Interviewer: The target is an HNH domain-containing protein from Pseudomonas, and the starting design is an 85-residue minibinder.

Target: MESLAHMVVTDDWQLIAHRSTKETVADLIDLYDRLNDCYSTYEACISAYTTCPAASTLLSEKSVLIDFYDSPPTELGKLLRDRRNEHALDCCPYCGSPKKPNELDHFIPKSDWPEFSIYPNNLVPQCNDCASIKWKHYYCNQTHAAFFIHPIYTDLLPKVFFSVDINFIDDITPPTFTPEFALESISPQDKARIEKHLTKLQIPERFARYCSDQFISWKNLRRRSSFTIQSAMTQRITERSPDGVSAQDWETAFCIAVLANSAVIDFFNRIQCQAKPINAPAARVALNV

Starting design: SSSSSSSSSGETPEEKRRKLEKRVKLLEKFLELYEALKARVKEEMEQVSSSDSAESEYLQKKYDRYVAYYDETLEEFEEVAKKLQ

Predicted complex (target, then binder):
Amino acid sequence: MESLAHMVVTDDWQLIAHRSTKETVADLIDLYDRLNDCYSTYEACISAYTTCPAASTLLSEKSVLIDFYDSPPTELGKLLRDRRNEHALDCCPYCGSPKKPNELDHFIPKSDWPEFSIYPNNLVPQCNDCASIKWKHYYCNQTHAAFFIHPIYTDLLPKVFFSVDINFIDDITPPTFTPEFALESISPQDKARIEKHLTKLQIPERFARYCSDQFISWKNLRRRSSFTIQSAMTQRITERSPDGVSAQDWETAFCIAVLANSAVIDFFNRIQCQAKPINAPAARVALNV
Amino acid sequence: SSSSSSSSSGETPEEKRRKLEKRVKLLEKFLELYEALKARVKEEMEQVSSSDSAESEYLQKKYDRYVAYYDETLEEFEEVAKKLQ
């Protein structure tokens, strides 16, 4: 998982609307100072993770504020699309899934705090699985803390290392995968925060499912091509691991686990490459889309 | 393309005028806001320590942005106001 501290925005996104003909722009501008008062306290609110945020004073303005996110003026829409899609992330900052995040999370949920609907520092790139599970959850009344760690303002998630144990039985029995998580030296409080985050996002179960799917995917690739599994796994590790033995994402952890298991390596080496037809391909007609 | 109310060939003259009147009122709100924001940044810049060059540069960029927004808004305000005469 990568730190997102570089994604802090200092620009007033609400002012981009000055060229818009959207009728509710006047309502948004009437709220300018009230919104900026909320924004000025945002980082302090995130840092105070053991305190439930005060109830929103802007709930009566909820439909206007959420609508600017859901149906933005053109220039705000571009800023939202760029933040969603034009980042350089290759895995989810919340979970370590090795796919480009393609959604924006309202870290503080807009349903209960509509003042943060278009606040860029409340908008975190996220995978769709994390989006579904996080939903509008924020504060846990049982643990008296926020469920989740903010990837922009808190440098804890990059300290998580993934590993997986592969229980390989035979060539016909699907293997099982037991996820494990390790931390750099860290306070008990920060350890508990990370554990709550991982558990609430169902990361152990999702990571194990990922490994099962990857095993099948690599088996299918090996049937189609005569590469060595050792070389393929080593290349993936070299591209992503900081030291060749540590994993900060699920794909690297899977690759390290395959290389560490001689029975799995032997399984992949026994796979026979399927014969390919030697016929010339049929003529193709370009589609006009 | 026009920043005015011209969005459809089926608009009546009365509908077009109402959209321009709404636009003028909105542009006045932005002009007032940008004037206030420029003044607030100027006051903040006067309070910044001479040793804090990063904060001074940040505030100068912010001021220049508000000036640019004010000027763009004023230009459109004058254009729309002319159409209402």
């Amino acid at each position: 998982m990568e730190s997102l501290a570089h994604m802090v925005v200092t620009d007033d996104w609400q002012l981009i609307a000055h060229r818009s003909t959207k009728e509710t722009v006047a309502d948004l501008i009437d709220l300018y100072d009230r919104l900026n008062d909320c924004y000025s306290t945002y980082e302090a609110c995130i840092s105070a993770y053991t305190t439930c945020p005060a109830a929103s004073t802007l709930l009566s303005e909820k439909s206007v504020l959420i609508d600017f996110y859901d149906s933005p003026p053109t220039e705000l829409g571009k800023l939202l699309r760029d933040r969603r899609n034009e980042h350089a992330l290759d895995c989810c900052p919340y979970c370590g899934s090795p796919k480009k995040p393609n959604e924006l999370d309202h870290f503080i949920p807009k349903s209960d705090w509509p003042e943060f609907s278009i606040y860029p520092n409340n908008l975190v790139p996220q995978c769709n699985d994390c989006a579904s599970i996080k939903w509008k959850h924020y504060y846990c009344n049982q643990t008296h803390a926020a469920f989740f760690i903010h990837p922009i303002y808190t440098d804890l998630l990059p300290k998580v290392f993934f590993s997986v144990d592969i229980n390989f039985i035979d060539d016909i029995t699907p293997p099982t995968f037991t996820p494990e998580f390790a931390l750099e030296s860290i306070s008990p409080q920060d350890k508990a925060r990370i554990e709550k985050h991982l558990t609430k996002l169902q990361i152990p179960e999702r990571f194990a499912r990922y490994c099962s799917d990857q095993f099948i995917s690599w088996k299918n690739l090996r049937r189609r091509s005569s590469f060595t599994i050792q070389s393929a796994m080593t290349q993936r590790i070299t591209e992503r691991s900081p030291d060749g033995v540590s994993a900060q994402d699920w794909e690297t952890a899977f690759c390290i686990a395959v290389l560490a298991n001689s029975a799995v390596i032997d399984f992949f080496n026994r796979i026979q490459c399927q014969a390919k037809p030697i016929n010339a391909p049929a003529a193709r007609v370009a589609l006009n889309v | 393309s026009s920043s005015s109310s011209s969005s459809s060939s089926g608009e009546t003259p009365e509908e077009k005028r109402r959209k321009l009147e709404k636009r003028v009122k909105l542009l006045e709100k932005f002009l007032e806001l940008y004037e206030a924001l420029k003044a607030r940044v100027k006051e903040e810049m006067e309070q910044v320590s001479s040793s804090d060059s990063a904060e001074s540069e940040y505030l100068q960029k912010k001021y220049d942005r508000y000036v640019a927004y004010y000027d763009e808004t004023l230009e459109e305000f004058e254009e729309v106001a002319k159409k209402l005469q």

How does the binder sit?

Designer: Two helices cover the target between Thr10 and Asp33. The first lays hydrophobic side chains against the target's Val25, Ala26, Ile29 and Tyr32, with salt bridges to Asp30 and Asp33. The second meets the loop at Thr10 to Asp12 and reaches Arg19. Both contact Leu15 and His18. All structures and binding effects here are computed estimates, still needing experimental confirmation.

Interviewer: The binder's Arg23 hydrogen-bonds to the target backbone at His18 and Ser20, while Leu27 grazes His18. What do Arg23Gln and Leu27Thr together do to affinity?

Designer: They lower predicted affinity. Neither new residue keeps a lasting contact. Shorter side chains may not reach, though either replacement could be responsible.

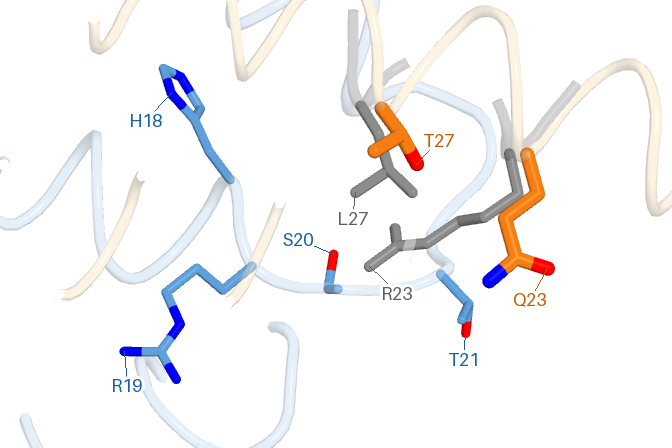
Arg23Gln and Leu27Thr near the target's His18 and Ser20, with old side chains gray, new ones orange and target residues blue. Here and below, any dashes link polar atoms that lie close in one sampled model; the text goes by what most predictions agree on, which may be fewer bonds.

Interviewer: The binder's Leu26 rests against the target's Val25 and Ala26. Predict the consequence of Leu26Lys for engagement.

Designer: Probably much weaker engagement. No reliable binding arrangement emerges. A charge is likely costly to bury against that nonpolar patch.

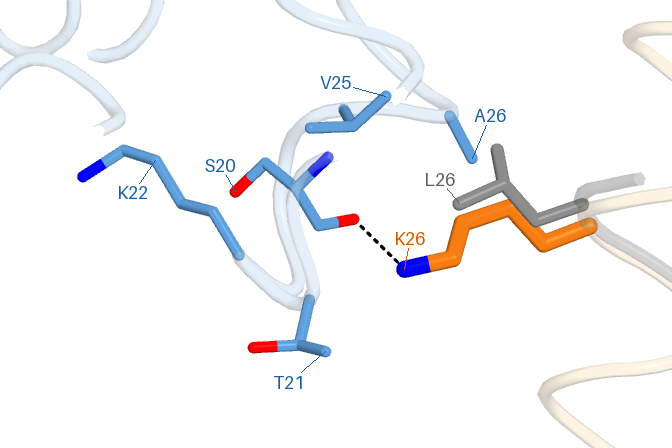
Leu26Lys near the target's Val25 and Ala26.

Interviewer: The binder's Tyr34 lies against the target's Leu15, hydrogen-bonding to its backbone and to His18. Tyr58 contacts the target's Thr10. Do Tyr34Gly and Tyr58Phe make the association less stable?

Designer: No, it is predicted to become more stable, and this mutant becomes the current lead. Gly34 loses those contacts and Phe58 only brushes Thr10. However, the binder's Tyr69 gains a hydrogen bond to His18, Arg65 to the Thr10 backbone, and Thr73 to Arg19. Removing a bulky ring may let the second helix settle, but neither replacement is tested alone.

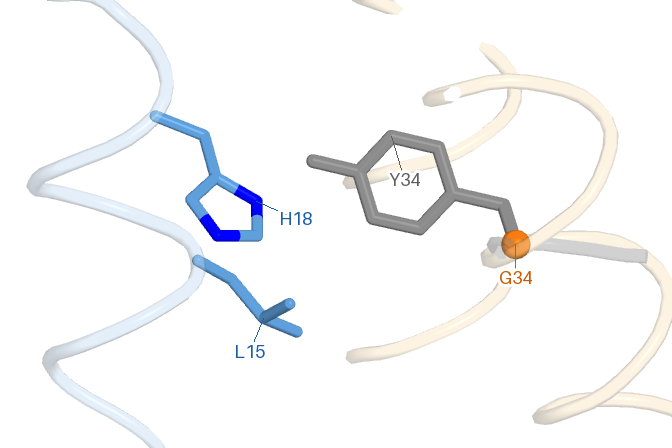
Tyr34Gly beside the target's Leu15 and His18.

Interviewer: The binder's Lys29 forms a salt bridge with the target's Asp30. Would Lys29Glu bind better or worse than the current lead?

Designer: Far worse, by prediction. The binder sits differently, with Glu29 just skimming the target's Thr21. Reversing the charge probably turns attraction to Asp30 into repulsion.

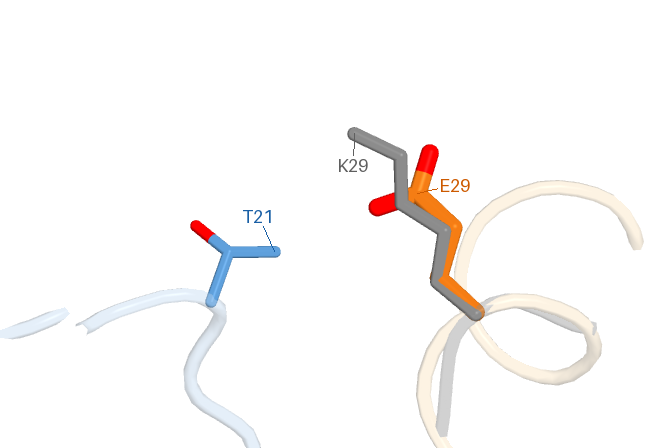
Lys29Glu and the target's Thr21, with the binders overlaid.

Interviewer: The binder's Leu37 nestles against the target's Leu15 and Tyr32. What does Leu37Phe do to affinity?

Designer: Predicted affinity falls sharply, and the binder finds no convincing position. Phenylalanine is still hydrophobic, so its larger, rigid shape may be the problem.

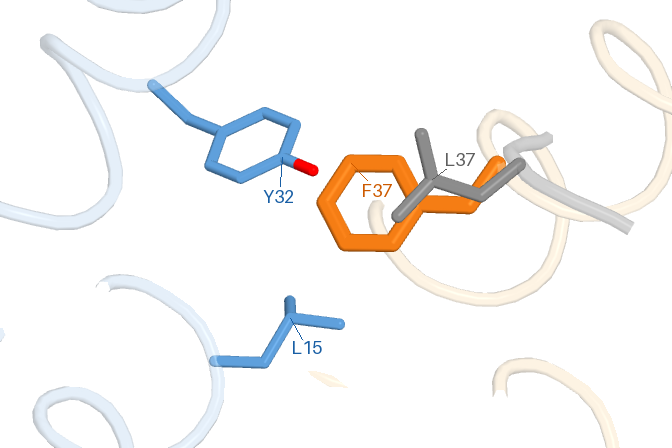
Leu37Phe near the target's Leu15 and Tyr32.

Interviewer: The binder's Phe30 touches the target's His18, Val25 and Ile29. Tyr69 lies against Leu15 and His18, hydrogen-bonding to the latter. What should Phe30Met with Tyr69Lys mean for engagement?

Designer: Probably much weaker engagement. The binder relocates, leaving Met30 without a partner and Lys69 against the target's Asp243 and Val245. Losing both rings may unseat it, but their effects can't be separated.

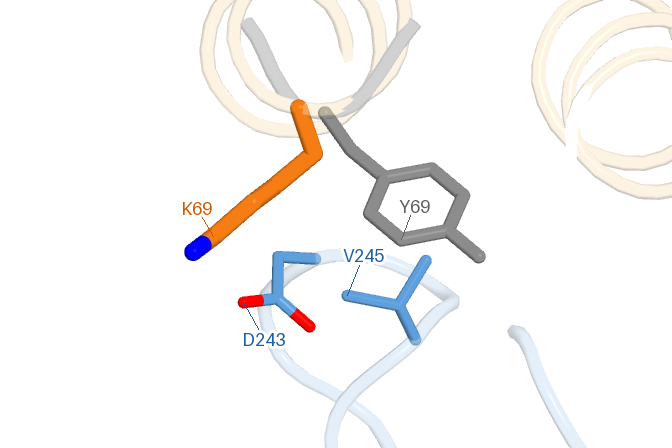
Tyr69Lys near the target's Asp243 and Val245, with the binders overlaid.

Interviewer: The binder's Leu33 sits against the target's Ile29 and Tyr32. Does Leu33Tyr destabilize the association?

Designer: Yes, it is predicted to be far less stable, with no dependable placement. Tyrosine may be too large for the space between the helices.

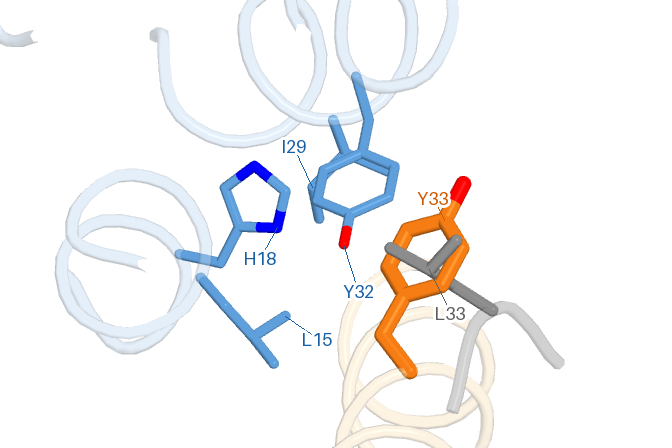
Leu33Tyr near the target's Ile29 and Tyr32.

Interviewer: Back to the binder's Phe30, against the target's His18, Val25 and Ile29. Would Phe30Lys alone bind better or worse?

Designer: Better, in the prediction, so it joins the current lead. Lys30 keeps contact with Ile29 and hydrogen-bonds to the His18 backbone. Its hydrocarbon stem probably preserves some packing while its amine reaches a carbonyl. That apparently outweighs losses elsewhere, including the binder's hydrogen bonds from Arg23 to Ser20 and Thr73 to Arg19.

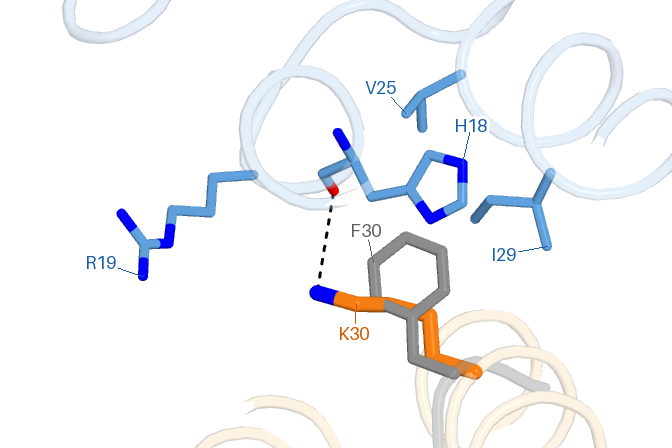
Phe30Lys among the target's His18, Val25 and Ile29.

Interviewer: The binder's Tyr69 still covers the target's Leu15 and hydrogen-bonds to His18. What does Tyr69Glu do to affinity?

Designer: It greatly lowers predicted affinity. Glu69 forms a salt bridge with the target's Arg19, but the binder's Glu72 loses its own. Swapping one bridge for another seems poor compensation for the ring's contacts.

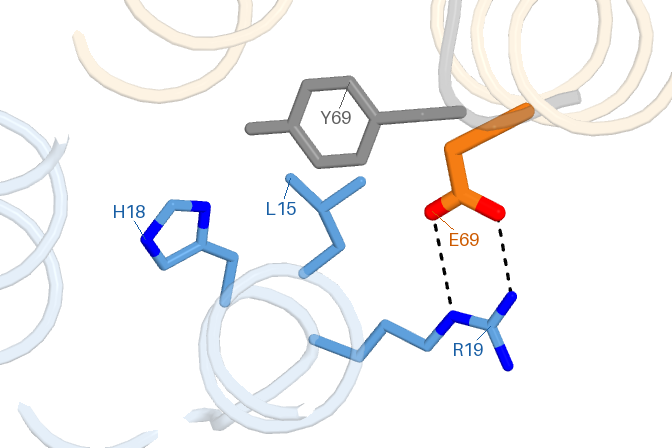
Tyr69Glu near the target's Leu15, His18 and Arg19.

Interviewer: The binder's Lys62 has no regular partner, while Tyr69 holds the target's Leu15 and His18. Predict engagement for Lys62Arg with Tyr69Phe.

Designer: Probably much weaker. Arg62 finds no partner either, and Phe69 keeps Leu15 but loses His18. I suspect the missing hydroxyl, though this pair can't establish that.

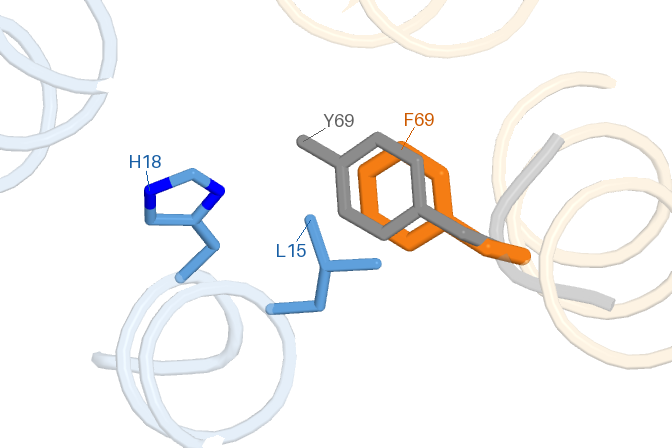
Tyr69Phe beside the target's Leu15 and His18.

Interviewer: The binder's Glu76, on the second helix, makes no persistent target contact. Does Glu76Met make the association less stable?

Designer: No, predicted stability is about the same, and the current lead stays. Met76 doesn't engage either, presumably being too far away.

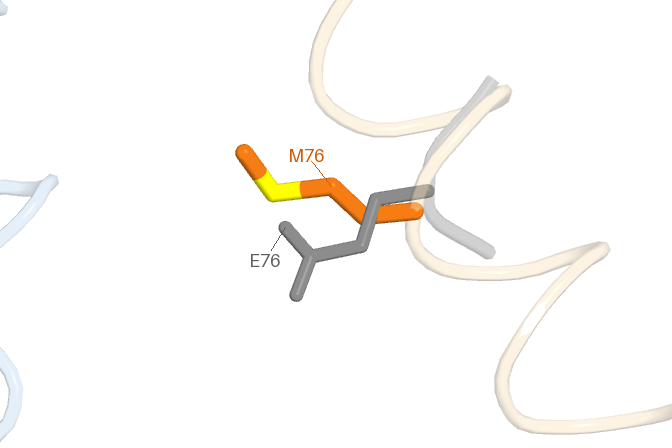
Glu76Met, with no target residue close enough to show.

Interviewer: The binder's Leu33 now touches the target's Tyr32, while Arg65 hydrogen-bonds to the Thr10 backbone and leans on Asp11. Would Leu33His with Arg65Asp bind better or worse?

Designer: Neither; predicted binding is about the same, so they aren't kept. His33 contacts Ile29 and Tyr32, suggesting room for a smaller ring than tyrosine's. Asp65 only brushes Leu15, and Tyr69 loses its hydrogen bond. The binder's Lys61 may compensate by pairing with Asp11, as may Lys30 by bonding to the Ser20 backbone.

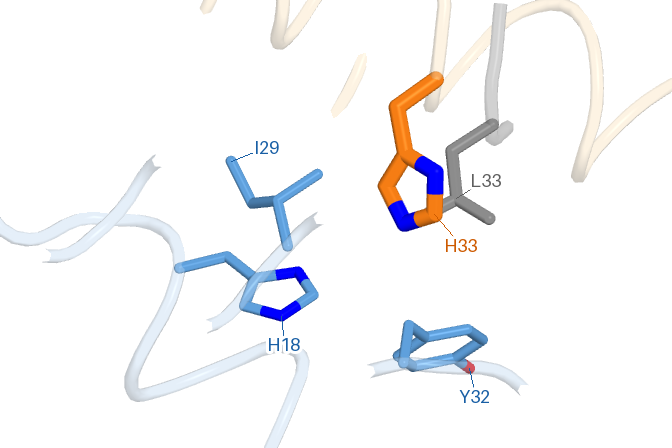
Leu33His near the target's Ile29 and Tyr32.

Interviewer: The binder's Leu37 rests against the target's Tyr32, and Arg40 pairs with Asp33. What do Leu37Arg and Arg40Leu do to affinity?

Designer: Predicted affinity drops steeply, and no trustworthy complex forms. The exchange puts charge at a hydrophobic contact and removes a salt bridge; either could be responsible.

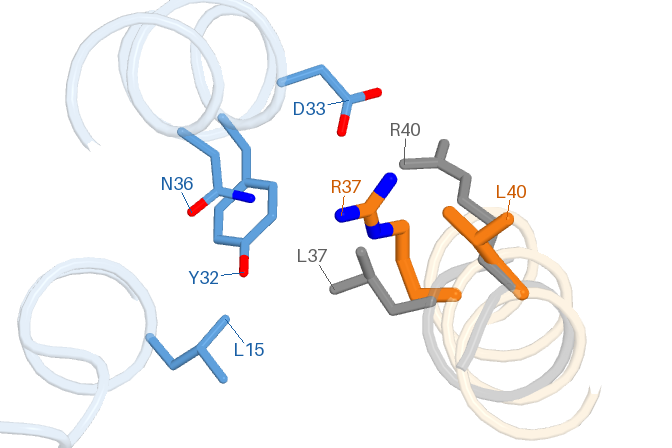
Leu37Arg and Arg40Leu near the target's Tyr32 and Asp33, overlaid on the earlier design's position.

Interviewer: The binder's Leu26 covers the target's Val25, Ala26 and Ile29, and Tyr69 holds Leu15 and His18. Predict engagement for Leu26Met with Tyr69Ile.

Designer: Probably much weaker. Met26 loses Ile29, and Ile69 keeps only Leu15. Letting go of His18 again looks costly, though methionine may contribute.

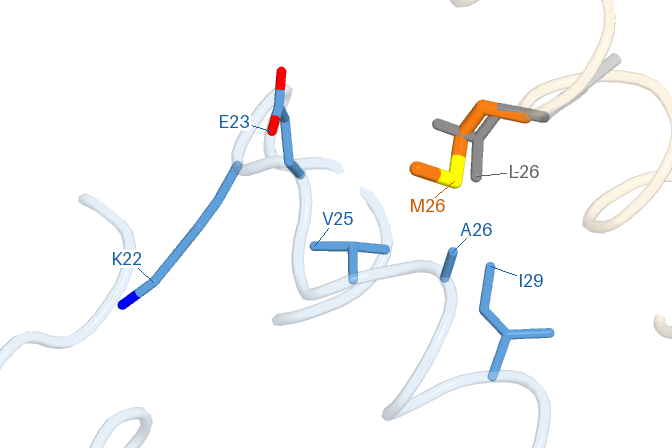
Leu26Met near the target's Val25, Ala26 and Ile29.

Interviewer: Take Tyr69Phe alone, removing the binder hydroxyl beside the target's His18 from the ring that covers Leu15. Is the association less stable?

Designer: Yes, it is predicted to be less stable. Phe69 keeps Leu15 but loses both packing and hydrogen bonding with His18, suggesting the hydroxyl helps seat the ring. The drop is milder than with Lys62Arg added, which the contacts don't explain.

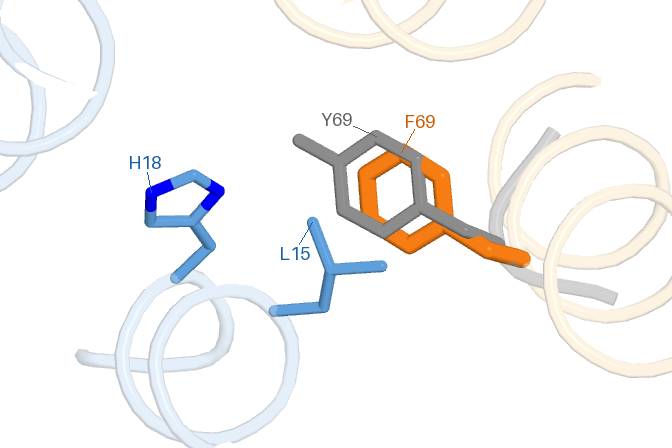
Tyr69Phe next to the target's Leu15 and His18.

Interviewer: The binder's Lys25 has no lasting target contact, and Arg65 meets the target's Thr10 and Asp11. Would Lys25Ala with Arg65Asp bind better or worse?

Designer: About the same, by prediction, so neither is adopted. Ala25 stays unengaged. Asp65 sits near the like-charged Asp11, but the binder's Lys61 again bridges to Asp11, perhaps offsetting the repulsion.

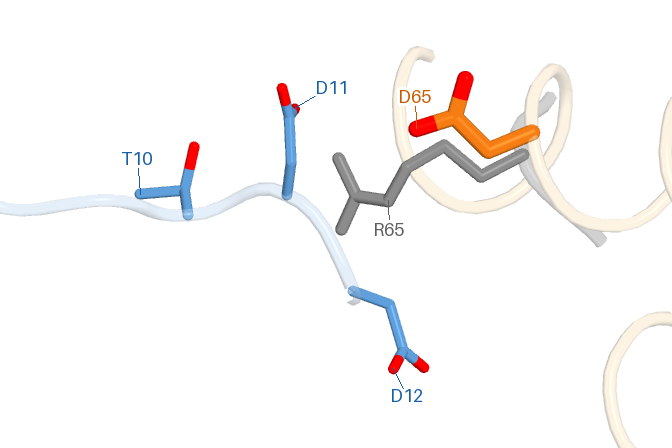
Arg65Asp near the target's Thr10, Asp11 and Asp12.

Interviewer: The binder's Ser4 lies in its serine-rich tail, with no settled target contact. What does Ser4Tyr do to affinity?

Designer: Nothing meaningful; predicted affinity holds steady, and it isn't kept. Tyr4 finds no partner, probably because the tail lies away from the interface.

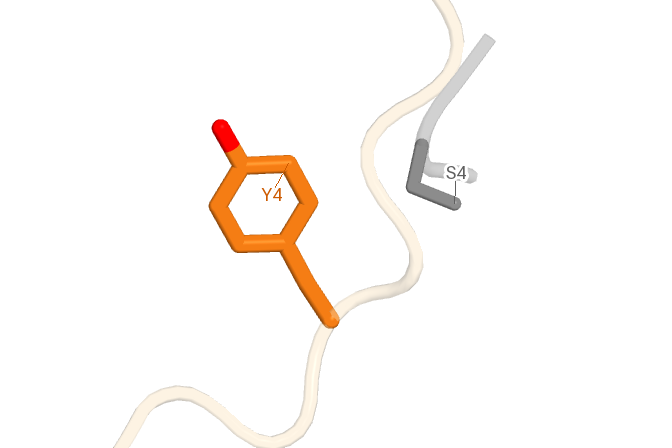
Ser4Tyr with the binders overlaid and no target residue close enough to show.

Interviewer: Which design comes out best overall?

Designer: The one carrying Phe30Lys, Tyr34Gly and Tyr58Phe. It is predicted to bind far better than the start, with a confidently modelled interface.

Final design: SSSSSSSSSGETPEEKRRKLEKRVKLLEKKLELGEALKARVKEEMEQVSSSDSAESEFLQKKYDRYVAYYDETLEEFEEVAKKLQ

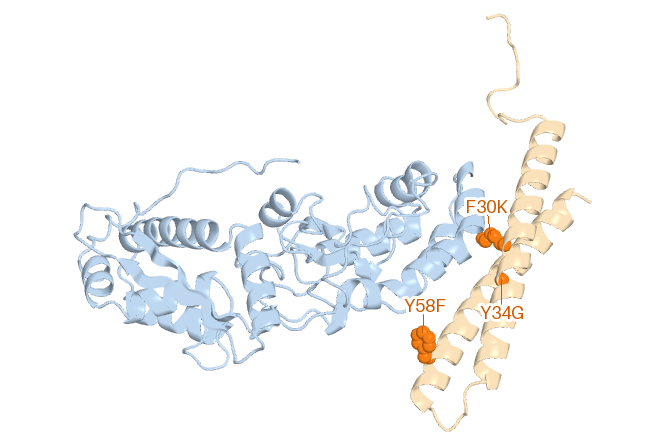
The final complex, with the target pale blue, the binder pale orange and the changed side chains as orange spheres.

Interviewer: So what does this target want from a binder?

Designer: The predictions favor leucines at binder positions 26, 33 and 37, along the target's Val25, Ala26, Ile29 and Tyr32. They disfavor lysine at 26, tyrosine at 33 and phenylalanine at 37, although histidine at 33 is tolerated alongside Arg65Asp.

Around that strip, they favor positive charges facing the target's acids: Lys29 opposite Asp30 and, less directly tested, Arg40 opposite Asp33. The target's His18 is best served by a long hydrogen-bond donor, Lys30, reaching its backbone, and by Tyr69, which also covers Leu15. Glycine at 34 is favored together with phenylalanine at 58.

Binder position 65 appears adaptable, and the replacements at 4, 25 and 76 bring no evident gain. Above all, the predictions argue against crowding or charging the hydrophobic strip, reversing the charge at binder position 29, or giving up the tyrosine at 69.